Engineer: A lysine in one of the target's loops stands out, its charge paired with a glutamate on our antibody Fv. The target is a bacterial YjdM C-terminal domain-containing protein, possibly just one domain of it.

Target sequence: MSVLMIYKERACAPHMRQERNDVTDEIIVKDSNGARLADGDDVTLIKDLKVKGTSETLKRGTLVRNIRLTDAPGEIECSTKQVKGLVLKTEFLKKA

Starting Fv: VH: EVQLVESGGGVVQPGGSLRLSCVASGFSVRSYNMNWVRQAPGKGLEWVAFVESPLNEKYYAESVRGRFTISRDDSKNTVFLQMDSLRPEDTAIYYCAKEPKIYPEEPNGDYFDHWGQGTLVTVSS VL: QSALTQPASVSGSPGQSITISCTGTTSNIGGGNPVSWYQQHPGKAPKAIIFDTSNRLSGISNRFSGSKFGNTASLTISGLQAEDEADYYCAATTDDSPILFGGGTKVTVL

Computed backbone of the complex, before any changes:
């Protein structure tokens, strides 16, 4: 056994992983309940949202598929059949 | 500062091809719907194509469907318009245009908040 | 409809108000679709001046205002100035196009 072996595992794993992969540069985005969101997730609305300038209202419970994270932790990007390039605040969302 | 700079225009014979480029600065093309709009000499504006964010879906005016292809390269922050089977009626200044993001409960709508200077395409024999 | 309908030209003297109409159908402007307006000086790219029917973009003079009634949107320029001489285009989403422009209106300042 050796302290060196333990040190190597620790050193290799942390430096790289977390970090890189991970995430030191990544924004952590959470839904209204604190669940972590990621690209490709589906979410549902927890309230009605009017898309001003259209006749569209996104109703509470509407499923929005295949979201994308932005560089901002309080929002996600998505598109629906009616509205392309839509941004939703995560405080109005629940991970499906 | 948002800027869009088009290039790649020129003179080409009917049936030829050109590839237009639109280099963006001040924002990421990945995050916005990006459009091509053209204007024939002495005529009005005509929407040509757009690529949707975030899903990268592509949409074309009927007049160009099957002949033109919009694309983007996020790493170069550039939007392209590949134009094939060009016709004299494709002669126009081609503008790259950016849409804003749509936020519920705020004023919005489909419109172009920033435009490039345009690049001229002339299709003549 | 292959274009929203705009008058070909409108003229006015300095200091006057002019209005440019933009007429669509009940399925687009009349159905609530937002309207945008663009100003284009000769040899220049278009510039957005109004979005969502009545909202000015940042930096646009309050002399420009937009409105809508029925199937017709309107751009009003008050206190007309020489630099307002340009072409003006409206646009809206339609059933057939993500965005359809009007035919354009040339504004002449007398």
């Amino acid at each position: 056994m050796s302290v060196l072996m333990i040190y190597k595992e620790r050193a290799c794993a942390p430096h790289m992983r977390q970090e890189r992969n991970d995430v030191t540069d990544e924004i952590i985005v959470k839904d209204s309940n604190g669940a972590r969101l990621a690209d490709g997730d589906d979410v549902t609305l927890i309230k009605d949202l009017k898309v001003k300038g259209t006749s569209e209202t996104l109703k509470r419970g509407t499923l929005v598929r295949n979201i994308r994270l932005t560089d901002a932790p309080g929002e996600i990007e998505c598109s629906t059949k009616q509205v392309k390039g839509l941004v939703l605040k995560t405080e109005f969302l629940k991970k499906a | 500062e948002v800027q869009l700079v088009e290039s790649g225009g020129g003179v080409v014979q009917p049936g030829g091809s050109l590839r237009l480029s639109c280099v963006a600065s001040g924002f990421s093309v990945r995050s916005y719907n990006m459009n091509w709009v053209r204007q024939a000499p002495g005529k009005g504006l005509e929407w040509v194509a757009f690529v949707e964010s975030p899903l990268n879906e592509k949409y074309y005016a009927e007049s160009v469907r099957g002949r033109f292809t919009i694309s983007r390269d996020d790493s170069k922050n550039t939007v392209f318009l590949q134009m094939d089977s060009l016709r004299p009626e494709d002669t126009a200044i081609y503008y790259c245009a950016k849409e804003p993001k749509i936020y519920p409960e705020e004023p919005n709508g489909d419109y172009f908040d920033h435009w490039g200077q345009g690049t001229l395409v002339t299709v003549s024999s | 409809q292959s274009a929203l309908t705009q008058p070909a030209s409108v003229s006015g003297s300095p200091g006057q108000s002019i209005t440019i109409s933009c007429t669509g159908t009940t399925s687009n402007i009349g159905g609530g679709n937002p309207v945008s307006w663009y100003q284009q000086h000769p040899g220049k790219a278009p510039k957005a001046i109004i979005f969502d029917t009545s909202n000015r973009l940042s930096g646009i003079s309050n002399r420009f205002s937009g409105s809508k009634f029925g199937n017709t949107a309107s751009l009003t320029i008050s206190g007309l100035q020489a630099e307002d001489e340009a072409d003006y285009y409206c646009a809206a989403t339609t059933d057939d196009s993500p965005i359809l422009f009007g035919g354009g209106t040339k504004v002449t300042v007398l």

Analyst: That is Lys84, paired with heavy-chain Glu57, numbering each chain sequentially. Every structure and binding outcome here is computed, with nothing measured. The starting Fv is our reference until a candidate beats it.

Engineer: Any binding penalty from heavy-chain Y59R, in CDR-H2?

Analyst: Yes, a predicted penalty. Tyr59 only grazes the target's Lys84, and with arginine there is no reliable pose. Placing a positive charge near that lysine may cause repulsion. The reference stands.

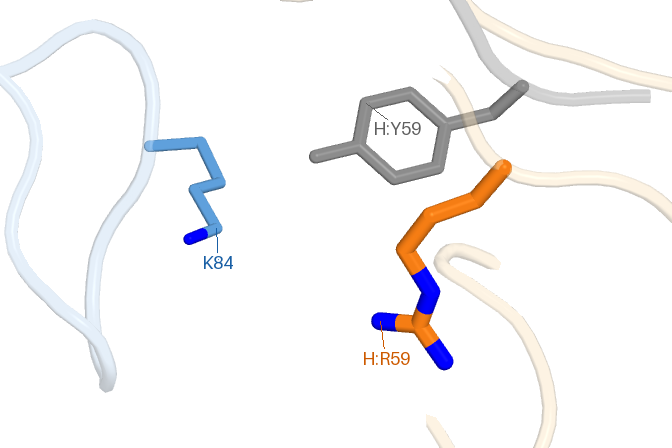
Heavy-chain Y59R beside target Lys84, with the old side chain gray, the new one orange and target residues blue. Here and below, any dashes link polar atoms that lie close in one sampled model; only those that persist from model to model count as bonds in the text.

Engineer: Do heavy-chain E52H and P104W together reduce affinity?

Analyst: Yes, predicted affinity decreases, so neither stays. In CDR-H2, Glu52 hydrogen-bonds to the target's Ser79, while Pro104 in CDR-H3 rests against its Leu49, Leu86 and Leu88. The candidate has no dependable pose. Tryptophan may be too bulky for that patch, but either substitution could be responsible.

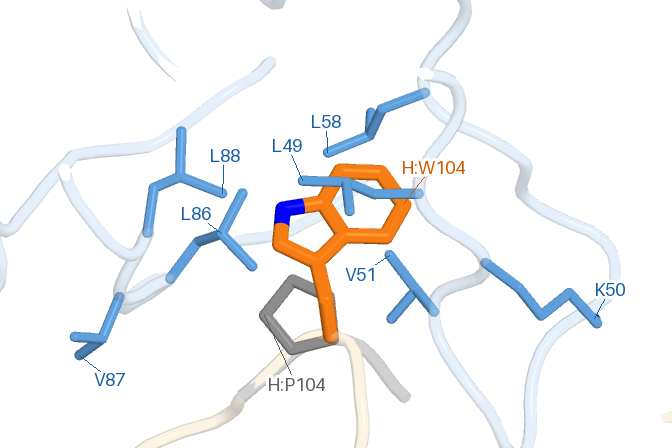
Heavy-chain P104W, laid onto the reference pose, near target Leu49, Leu86 and Leu88.

Engineer: Will the target be bound less tightly after heavy-chain Y103R, in CDR-H3?

Analyst: No, more tightly, the predictions say. Tyr103 lies against the target's Val87. Arginine keeps that contact and adds a salt bridge to its Glu75, as the pose shifts. A long stem with a charged tip probably suits these neighbouring hydrophobic and acidic residues. This becomes the reference.

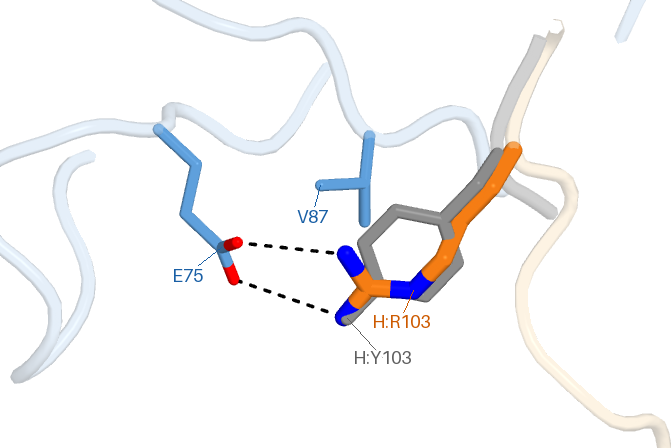
Heavy-chain Y103R with target Glu75 and Val87.

Engineer: Any penalty from heavy-chain D110Y, further along CDR-H3?

Analyst: None; it's a predicted bonus. Asp110 has no lasting contact, whereas tyrosine touches the target's Leu4 and hydrogen-bonds to the backbone of its Lys84. The ring plausibly carries a hydroxyl across a gap that aspartate cannot span. Tyr110 joins the reference.

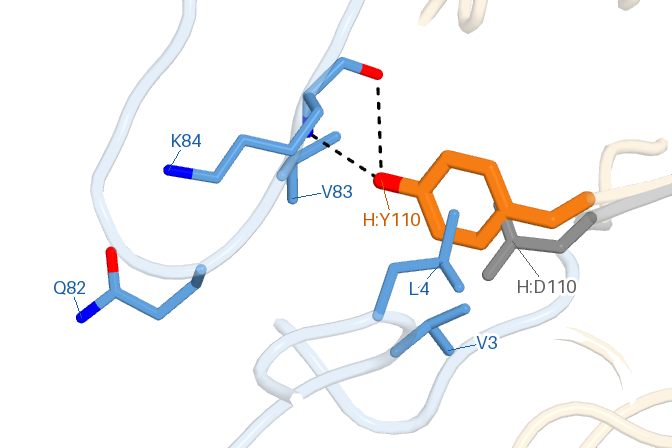
Heavy-chain D110Y near target Leu4 and Lys84, with the old binder laid onto the new pose.

Engineer: Do heavy-chain E52D and N108S together reduce affinity?

Analyst: No, computed affinity increases. The shorter Asp52 keeps the hydrogen bond to the target's Ser79. In CDR-H3, Asn108 bonds to the backbone of the target's Lys52, while serine merely brushes Gly53. Elsewhere, heavy-chain Phe50, Ile102 and Glu105 gain packing against the target's Lys84, Thr54 and Lys89, respectively. Smaller side chains may let the loops settle closer, though neither substitution can take the credit alone. Both enter the reference.

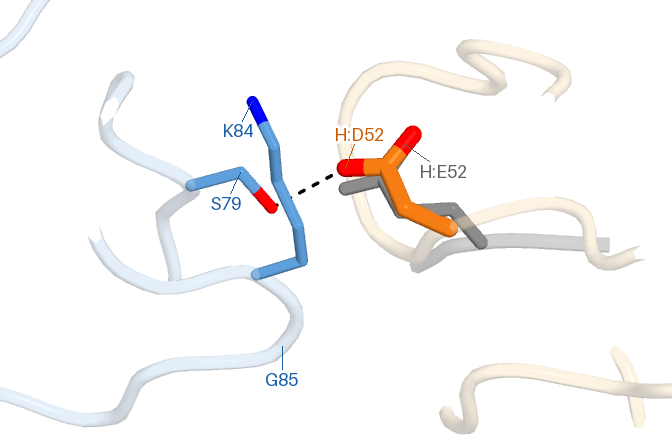
Heavy-chain E52D with target Ser79, Lys84 and Gly85.

Engineer: Will the target be bound less tightly after heavy-chain Y110L?

Analyst: Yes, less tightly, as modelled. Leucine gives up tyrosine's hydrogen bond to the target's Lys84 backbone and finds no stable contact. Heavy-chain Ile102 also leaves the target's Thr54. Hydrophobic bulk alone seems insufficient, so Tyr110 stays.

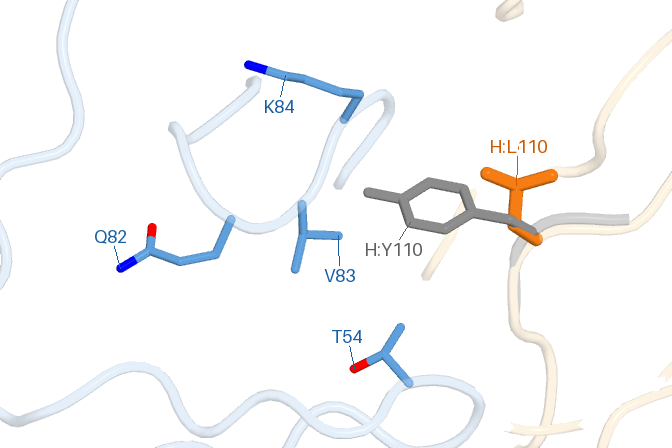
Heavy-chain Y110L near target Thr54, Val83 and Lys84.

Engineer: Any penalty from heavy-chain R103V?

Analyst: Yes, a penalty is expected. Valine cannot form the salt bridge to the target's Glu75 and hardly reaches Val87. Heavy-chain Ile102 loses the target's Thr54, and heavy-chain Gly109 loses a backbone bond to its Gly53. Arginine may therefore help position the whole loop, and we keep it.

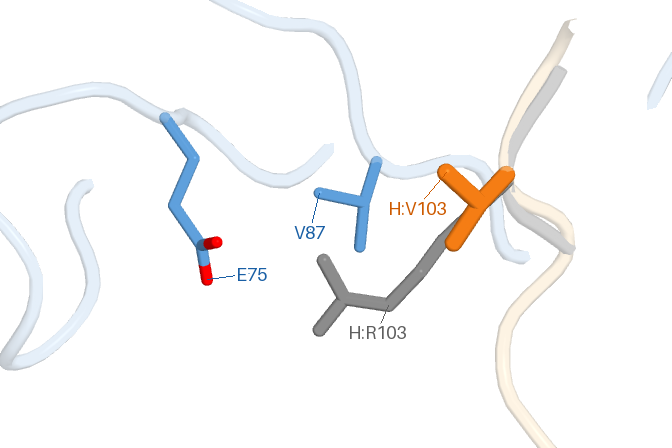
Heavy-chain R103V with target Glu75 and Val87.

Engineer: Do heavy-chain L55S and I102D together reduce affinity?

Analyst: Yes, predicted affinity falls sharply, and both are dropped. Leu55 in CDR-H2 leans on the target's Asn66 and Ser79. Ile102 in CDR-H3 nestles against its Thr54, Val83 and Leu86, with backbone hydrogen bonds to Gly85 and Val87. No trustworthy pose remains. Burying aspartate among nonpolar side chains is probably costly, but losing the leucine could matter too.

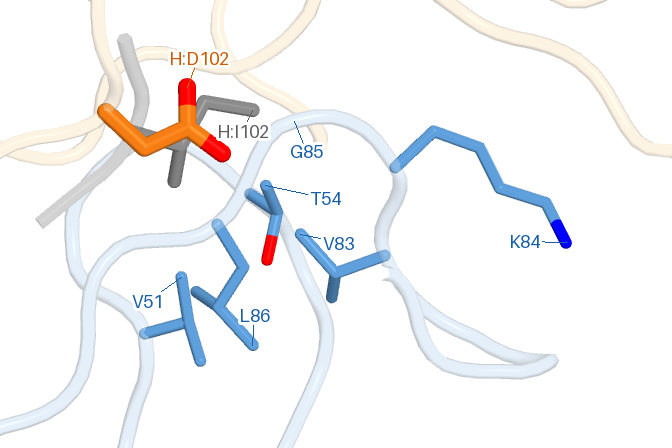
Heavy-chain I102D, laid onto the reference pose, near target Thr54, Val83 and Leu86.

Engineer: Will the target be bound less tightly after light-chain S97E, in CDR-L3?

Analyst: No, about equally tightly in the predictions. Neither serine nor glutamate keeps any contact with the target, so the new charge presumably has nothing to act on. The reference is unchanged.

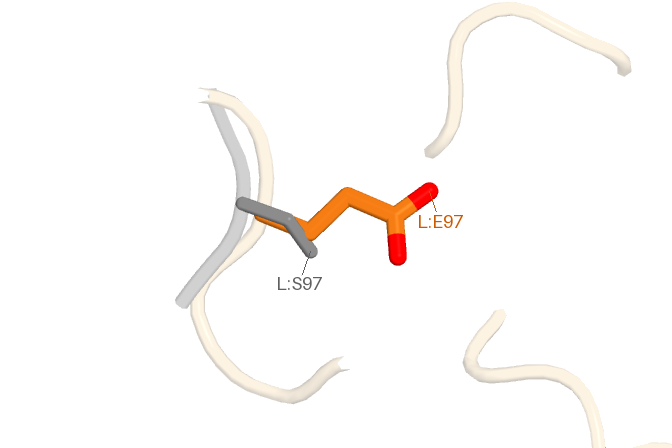
Light-chain S97E, with no target residue close enough to be drawn.

Engineer: Any penalty from heavy-chain F50D, in CDR-H2?

Analyst: Yes, a computed penalty. Phe50 lies against the target's Lys84, and aspartate makes no persistent contact despite its complementary charge. Heavy-chain Asn33 loses its hydrogen bond to the Lys84 backbone, Asp52 its bond to the target's Ser79, and Ile102 its contact with the target's Thr54. The ring likely supports the lysine's hydrocarbon stem, so Phe50 remains.

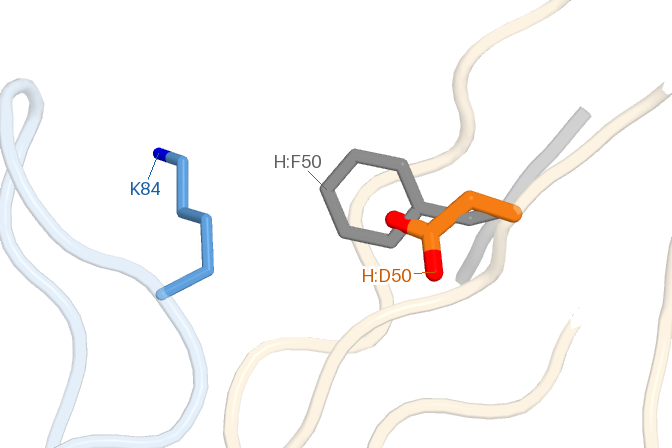
Heavy-chain F50D beside target Lys84.

Engineer: Does heavy-chain N33H, in CDR-H1, reduce affinity?

Analyst: Yes, modelled affinity drops steeply. Asn33 hydrogen-bonds to the target's Lys84 backbone, and with histidine the pose becomes uncertain. Histidine can form hydrogen bonds too, but its ring may not fit where the small amide does. We keep asparagine.

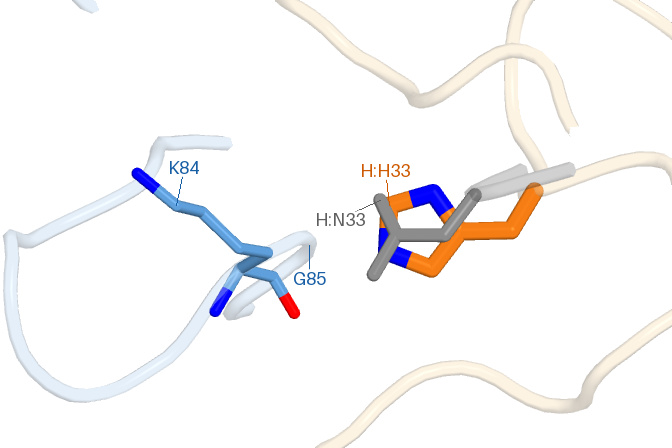
Heavy-chain N33H near target Lys84 and Gly85.

Engineer: Will the target be bound less tightly after heavy-chain E105D, in CDR-H3?

Analyst: No, about as tightly, by prediction. Glu105 rests against the target's Lys89, and aspartate forms a salt bridge with it. However, heavy-chain Gly109 loses its backbone bond to the target's Gly53. Gain and loss may cancel, and the reference keeps glutamate.

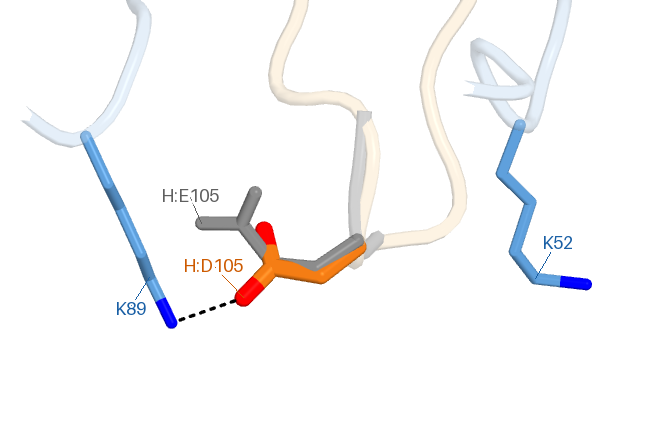
Heavy-chain E105D with target Lys52 and Lys89.

Engineer: Any penalty from heavy-chain F50S with P104S?

Analyst: Yes, a large predicted one, so neither is kept. Ser50 loses the ring's contact with the target's Lys84. Ser104 retains proline's backbone bond to the target's Lys52 but loses its packing on Val51, Leu86 and Leu88. Hydrogen bonds from heavy-chain Asp52 and Gly109 and light-chain Asn33 to the target's Ser79, Gly53 and Ser55, respectively, also disappear. Serine probably offers too little nonpolar surface, though the blame cannot be divided between the positions.

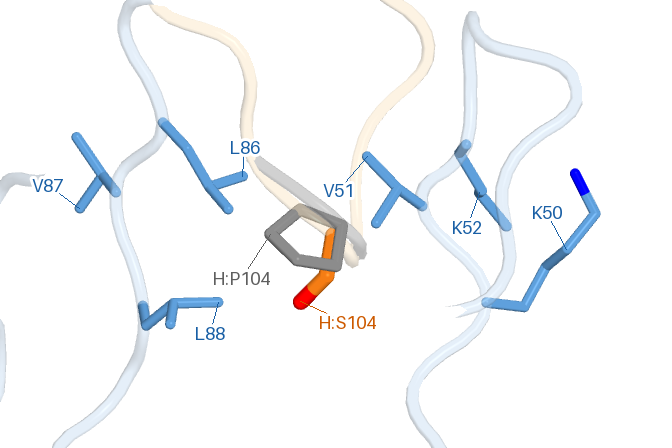
Heavy-chain P104S near target Val51, Lys52, Leu86 and Leu88.

Engineer: Does heavy-chain R103L reduce affinity?

Analyst: Yes, expected affinity decreases greatly. Like valine, leucine forfeits the salt bridge to the target's Glu75, only skims Val87, and costs heavy-chain Ile102 and Gly109 the same contacts. Heavy-chain Glu105 also leaves the target's Lys89, though that may not fully explain the larger drop. Arg103 stays, its charge and reach apparently both useful.

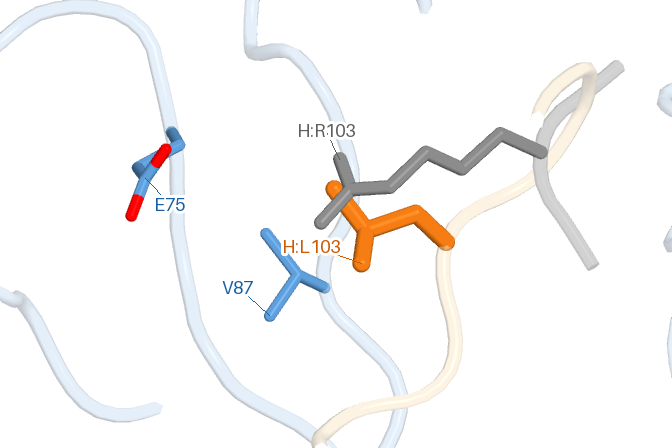
Heavy-chain R103L with target Glu75 and Val87.

Engineer: Will the target be bound less tightly after heavy-chain Y110I?

Analyst: Yes, the prediction is less tightly, so tyrosine stays. Isoleucine loses the bond to the target's Lys84 backbone and gains nothing lasting. Heavy-chain Ile102 and Glu105 also slip off the target's Thr54 and Lys89. Like aspartate and leucine, it lacks the long reach and hydroxyl that seem to serve here.

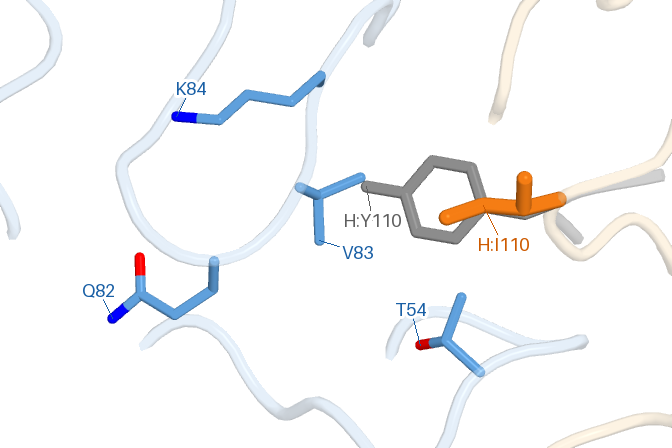
Heavy-chain Y110I near target Thr54, Val83 and Lys84.

Engineer: Which design is best overall?

Analyst: The one carrying heavy-chain E52D, Y103R, N108S and D110Y. It is predicted to bind far better than the start, with moderate confidence in the modelled interface.

Final Fv: VH: EVQLVESGGGVVQPGGSLRLSCVASGFSVRSYNMNWVRQAPGKGLEWVAFVDSPLNEKYYAESVRGRFTISRDDSKNTVFLQMDSLRPEDTAIYYCAKEPKIRPEEPSGYYFDHWGQGTLVTVSS VL: QSALTQPASVSGSPGQSITISCTGTTSNIGGGNPVSWYQQHPGKAPKAIIFDTSNRLSGISNRFSGSKFGNTASLTISGLQAEDEADYYCAATTDDSPILFGGGTKVTVL

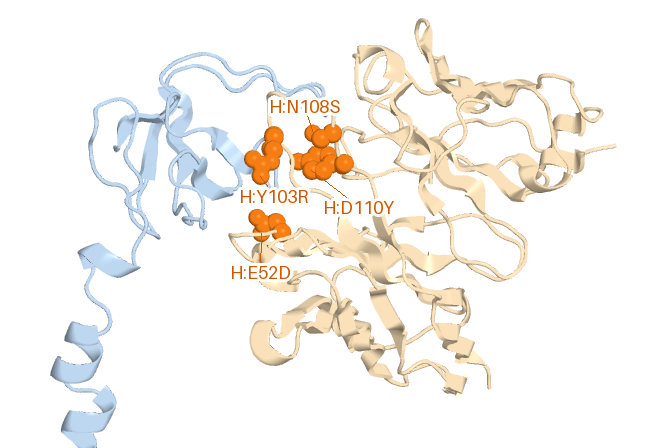
The whole final complex, with the target pale blue, the binder pale orange and side chains that differ from the start as orange spheres.

Engineer: So what does this target want from a binder?

Analyst: The predictions favor an interface carried mainly by the heavy chain. The target's Lys84 is best surrounded: heavy-chain Phe50 supplies an aromatic face, Glu57 an opposite charge and Tyr59 a hydrogen bond, while compact Asn33 and long Tyr110 bond to its backbone. The target's Glu75 and Glu77 suit long positive side chains, heavy-chain Arg103 and Lys101.

Nonpolar heavy-chain Ile102 and Pro104 cover the patch around the target's Leu86, while Asp52 and Leu55 meet its Ser79, although these positions were only changed in pairs. Either acid serves at heavy-chain 105, and light-chain 97 tolerates glutamate.

In the heavy chain, the predictions argue against arginine at 59, histidine at 33, small polar replacements for Phe50, and aliphatic side chains at 103 or 110. More tentatively, avoid charge at 102 and either a bulky or a polar replacement for Pro104.